The target is a DUF1493 family protein from Pseudomonas.

Target sequence: MNKESVDYELLNDIVKCIQEVFEFSKDAFETLSLATDINRELGIEGDDANELMPEFFERFSINIDNYDPYRYFVPEGYDFFSFRRSKDRRGKIPITLGMLYMAAREKVWNTQELESVKFSPAPLYNCTSEIPLEDYKNNDK

Starting binder sequence: RSTRPERAARAQLRRELWRLGDESGLSDEQWQRVNARAEERARERGAAAGVPVGSVEWVSLFREEIVRELRIALQ

Structure prediction before any mutation:
Amino acid sequence: MNKESVDYELLNDIVKCIQEVFEFSKDAFETLSLATDINRELGIEGDDANELMPEFFERFSINIDNYDPYRYFVPEGYDFFSFRRSKDRRGKIPITLGMLYMAAREKVWNTQELESVKFSPAPLYNCTSEIPLEDYKNNDK
Amino acid sequence: RSTRPERAARAQLRRELWRLGDESGLSDEQWQRVNARAEERARERGAAAGVPVGSVEWVSLFREEIVRELRIALQ
Repeated sequence: MNKESVDYELLNDIVKCIQEVFEFSKDAFETLSLATDINRELGIEGDDANELMPEFFERFSINIDNYDPYRYFVPEGYDFFSFRRSKDRRGKIPITLGMLYMAAREKVWNTQELESVKFSPAPLYNCTSEIPLEDYKNNDK
Repeated sequence: RSTRPERAARAQLRRELWRLGDESGLSDEQWQRVNARAEERARERGAAAGVPVGSVEWVSLFREEIVRELRIALQ
């Protein structure tokens, strides 16, 4: 099996970039994975997403011609909608740490490619082995 | 412009509230009503106490009101 493993120099720079927008709890940091949905699992939304994403794109020099924030985040200016349930976000595509990692590596936000990857759910910072980029455990079906 | 701790507090609260809503068993309409009532009460309490909407303190008020309204809706 020829698979790519996480480059922790890049990963750590991305995580640092996110932490400059907000603090992680210890528990959130210990369960962090490439499959972590930064919206649903980290609570990044609205104005906070609009603070993070431009900074992320600039810092990693990512081409954003194909980036559409409305695919991933509820529109800015509706703060009370930000407290809706996870199901109220139907029609929004998960946006994961793995997608950020791939975009930073590739220097382009390739929407279809990023959204097609099933990222590894393995803890990135509380493990004893190399973490693969993709989740090969779920490849059977 | 909000501060790093304020953004963290909001993100934490969003995660908690979304989880509570998902576990509630409420219909979409019931959940929307819970949110609307909680927001109205939080805005009233915030205005009375001089707590700005969107502040960490306001988000904490909103959380309290969500829990109250959720308990009522689940009775």

All structures and binding effects here come from computation, not measurement.

With R15L/S27D introduced, the binder's predicted affinity rises. On helix 1, L15 gives up arginine's hydrogen bond to the backbone of target E41 but lies against E41, L42 and G43. In the following loop, binder D27 gains a backbone hydrogen bond to target R85. Either substitution could be responsible, and this mutant becomes the baseline for comparison.

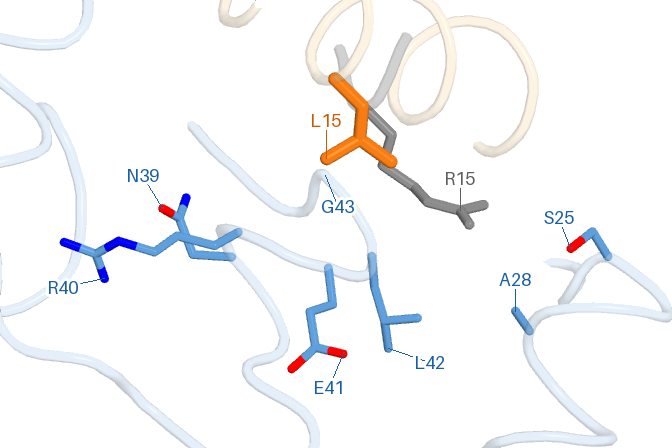
R15L beside target E41, L42 and G43, with the old side chain gray, the new one orange and target residues blue. Only one of the repeated predictions is pictured each time, with dashes for its possible hydrogen bonds; the text follows the consensus of the predictions, so the two can differ.

When F62M is applied, modelled binding should persist essentially unchanged. On helix 3, F62 rests against target F80 and F81, whereas methionine finds no lasting partner. That aromatic contact seems dispensable, and the baseline stays.

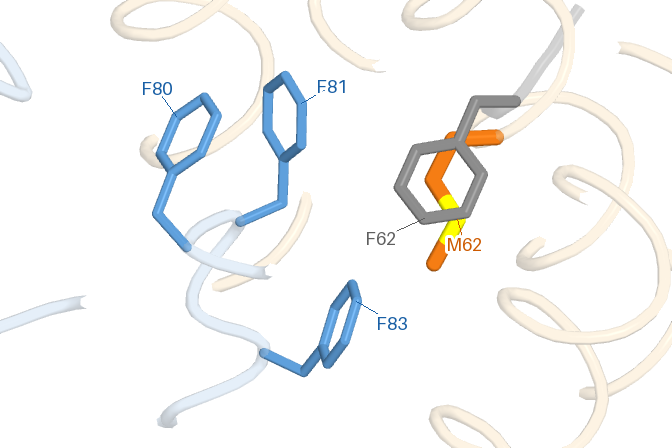
F62M near target F80, F81 and F83.

The predicted verdict on R14V/D22Y is greatly reduced binding. On helix 1, R14 forms a salt bridge with target D48 and hydrogen bonds to the backbone of G43 and E45, while binder D22 bonds to target S86. The mutant cannot be placed reliably, plausibly because it disrupts these polar anchors, though their separate contributions are unknown.

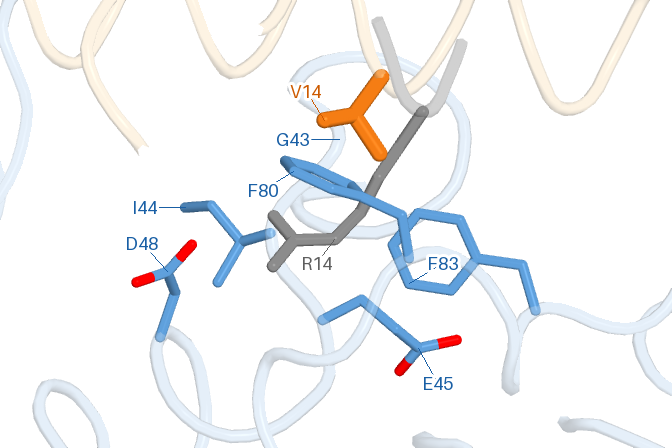
R14V, overlaid on the earlier pose, near target G43, E45 and D48.

Following P5K, the binder is expected to bind more tightly. Proline only grazes target E23, whereas lysine settles against it. A positive charge may suit this acidic neighbor, and replacing proline may also alter the start of helix 1. K5 joins the baseline.

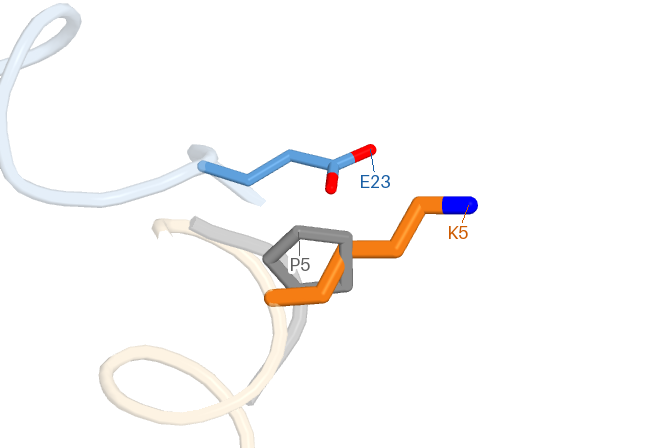
P5K beside target E23.

With R14F/E39L introduced, modelled affinity falls sharply and no dependable complex emerges. Binder E39, on helix 2, has no consistent target contact, so suspicion falls on position 14, where phenylalanine can reproduce neither the salt bridge to target D48 nor the hydrogen bond to G43. An effect of E39L remains possible.

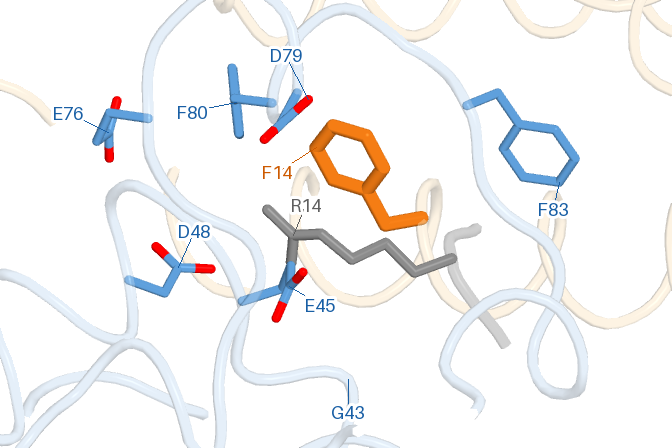
R14F near target G43, E45 and D48.

When R1Q/W18R is applied, binding is predicted to stay about the same. Position 1 engages the target in neither form. On helix 1, W18 spreads across target N39, G43, E45, R84, R85 and R89. Arginine covers less but hydrogen bonds to N39 and pairs with E45, gains that may offset the lost packing and its proximity to positively charged R89. Neither substitution is kept.

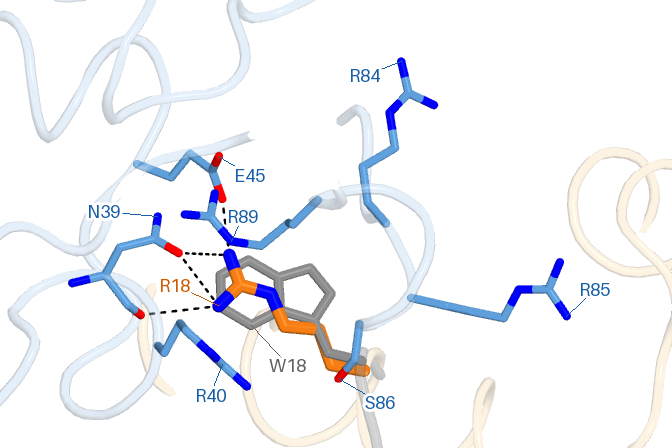
W18R among target N39, E45, R85 and R89.

The computed verdict on R1S/A8T/F62M is improved binding. On helix 1, T8 keeps alanine's contact with target E23 and adds a hydrogen bond to its backbone, while S1 and M62 only brush the target. Nearby, binder R4 and A11 gain contact with target F22, and R7 with target E51, although binder K5 leaves target E23. Threonine's hydroxyl offers a tempting explanation, but this mutant does not isolate it. All three substitutions enter the baseline.

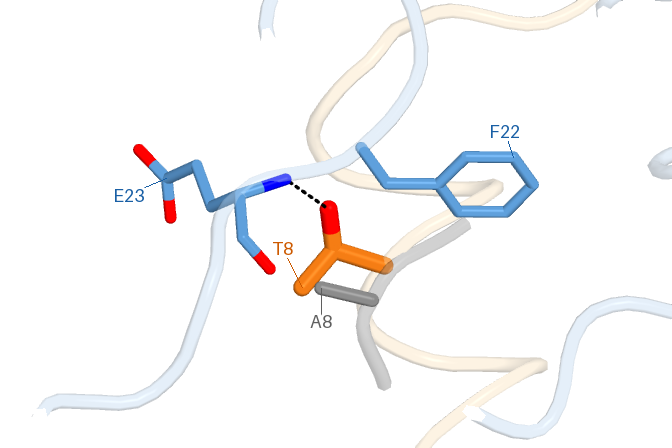
A8T beside target F22 and E23.

Following S2E, the binder is predicted to bind less tightly. In the N-terminal loop, S2 skims target D48, while glutamate holds no stable contact. Repulsion between the acids is possible, but such a faint contact explains little. S2 stays.

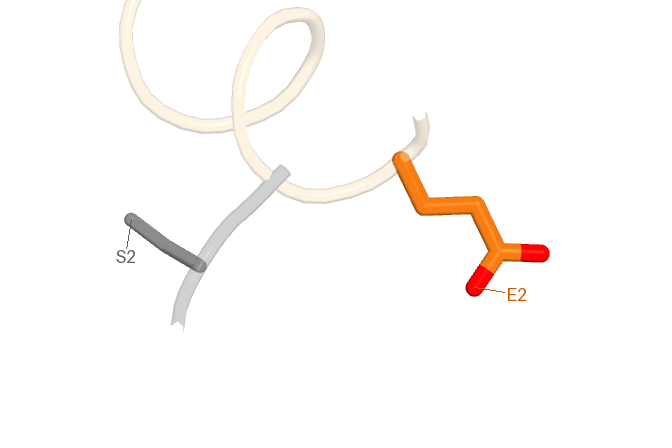
S2E, with the old binder overlaid on the new pose and no target residue close enough to draw.

With R10V/G21E/D28W introduced, predicted affinity drops steeply. On helix 1, V10 loses arginine's salt bridge to target D48 and its contact with F81, while position 21 remains peripheral. On helix 2, W28 lies against target R85 and S86 but cannot match aspartate's salt bridge to R85. Lost charge pairing is a likely cause, though the blame cannot be divided.

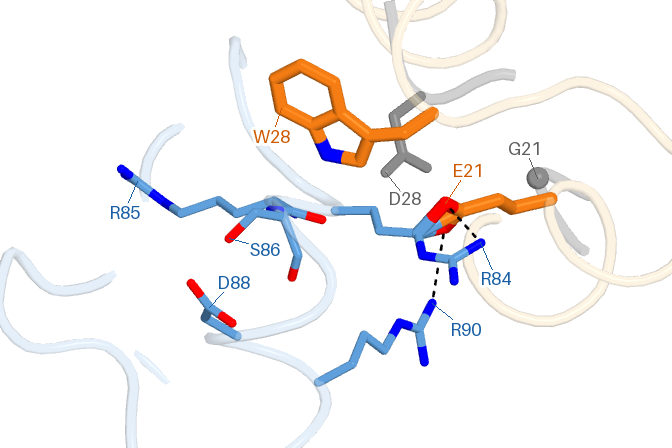
D28W and G21E near target R84, R85 and S86.

When A11R/L17A/W58F is applied, binding is expected to weaken greatly, and the bound arrangement becomes uncertain. Binder A11 fits against target F22 and G43, where arginine may be too bulky. Binder L17 on helix 1 and W58 on helix 3 both meet target F81, so shrinking them may also remove hydrophobic support.

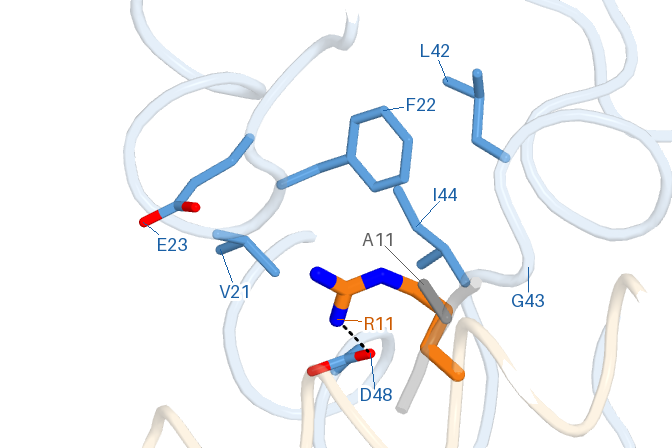
A11R near target F22, L42 and G43.

For R7F/T8Y, the modelled verdict is much weaker binding, with no trustworthy placement on the target. On helix 1, R7 hydrogen bonds to the backbone of target V21 and reaches F22, D48 and E51, while binder T8 bonds to target E23. Aromatic rings may crowd this stretch, and phenylalanine offers neither a side-chain donor nor a charge to complement the acids.

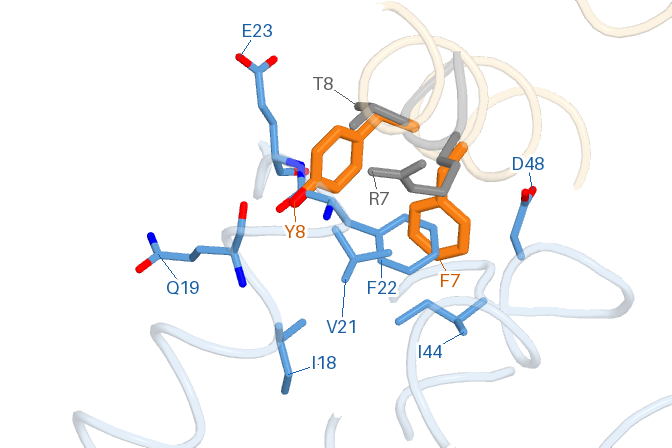
R7F and T8Y, overlaid on the earlier pose, near target V21, F22, E23 and D48.

Following R10I/L17M, the binder is expected to hold the target far less tightly. I10 retains contact with target F81 but loses the D48 salt bridge, and position 17 shifts from target F81 to F83. Binder L13 and M62 also gain contact with F83, yet the added hydrophobic contacts apparently do not compensate. This mutant and the one carrying R10V both point to the charge of R10, although neither isolates it.

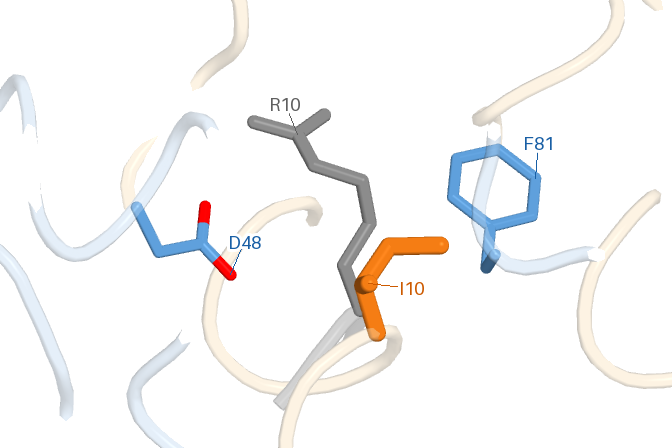
R10I beside target D48 and F81.

With L15Q introduced, computed affinity falls. Glutamine still meets target E41 and L42 and even hydrogen bonds to the L42 backbone, but it loses leucine's contact with G43. The new bond may not repay the cost of taking a polar group out of water. L15 stays.

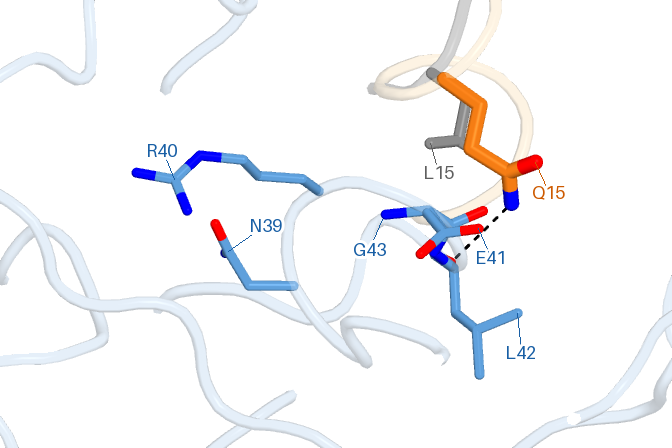
L15Q beside target E41, L42 and G43.

When R7M/A11I/G21D is applied, binding is predicted to weaken drastically, leaving no credible bound structure. Methionine lacks the charged tip that R7 brings near target V21, D48 and E51, and branched isoleucine may not fit where alanine meets target F22 and G43. Binder G21 only grazes target R85, making it a less obvious suspect. None of the three is kept.

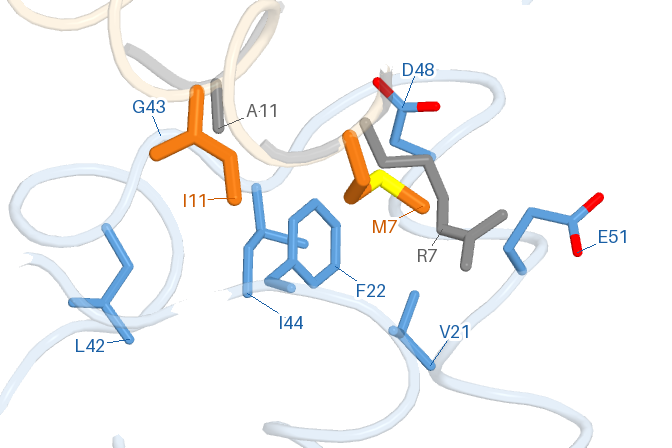
R7M and A11I, overlaid on the earlier pose, near target V21, F22, G43 and D48.

The expected verdict on R43I is roughly unchanged binding. Binder R43, on helix 2, makes only glancing contact with target F80, so isoleucine's lack of a partner probably costs little. The baseline stands.

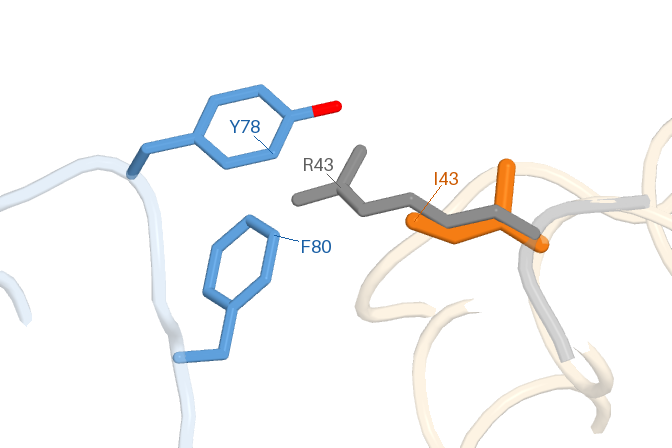
R43I near target Y78 and F80.

Following R4K/L15I, the binder is predicted to bind about as tightly as the baseline. On helix 1, K4 preserves the hydrogen bond to the backbone of target Q19 and the contacts with E20, F22 and E23, while binder I15 still covers target E41, L42 and G43. Similar side chains appear to do the same jobs, and neither is adopted.

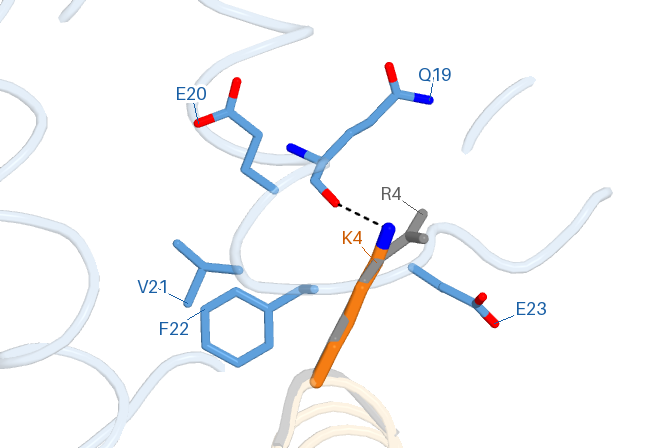
R4K beside target Q19, E20, F22 and E23.

The best design overall is therefore R1S/P5K/A8T/R15L/S27D/F62M, predicted to bind far better than the start and with a confidently modelled interface.

Final binder sequence: SSTRKERTARAQLRLELWRLGDESGLDDEQWQRVNARAEERARERGAAAGVPVGSVEWVSLMREEIVRELRIALQ

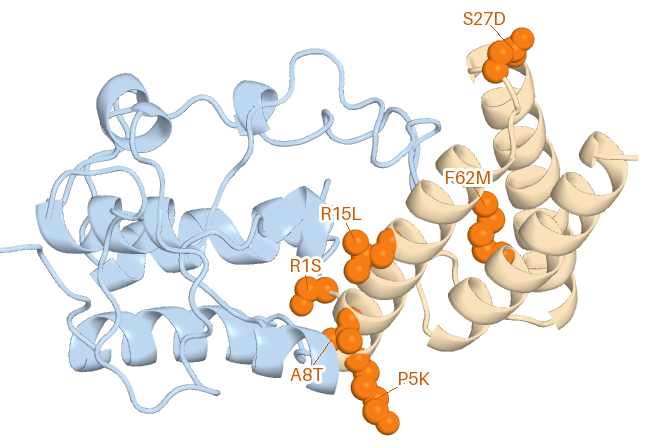
The final complex, with the target pale blue, the binder pale orange and side chains that differ from the start as orange spheres.

The predictions favor a binder whose first helix presents arginines at positions 7, 10 and 14 to the acidic patch around target D48. Alongside them, they favor a small residue at 11, threonine at 8 and lysine at 5 near target E23, and leucine or isoleucine at 15 against target L42 and G43. Position 4 accepts arginine or lysine, and position 18 tryptophan or arginine. Binder L13, L17 and W58 supply hydrophobic contact with target F81, while acidic D22 and D28 engage the target loop from R85 to K87.

The predictions argue against hydrophobic replacements for the three arginines, bulky residues at 8 or 11, aromatics at 22 or 28, glutamine at 15 and glutamate at 2. Only the last two warnings rest on single substitutions, and the others are inferred from mutants with several changes.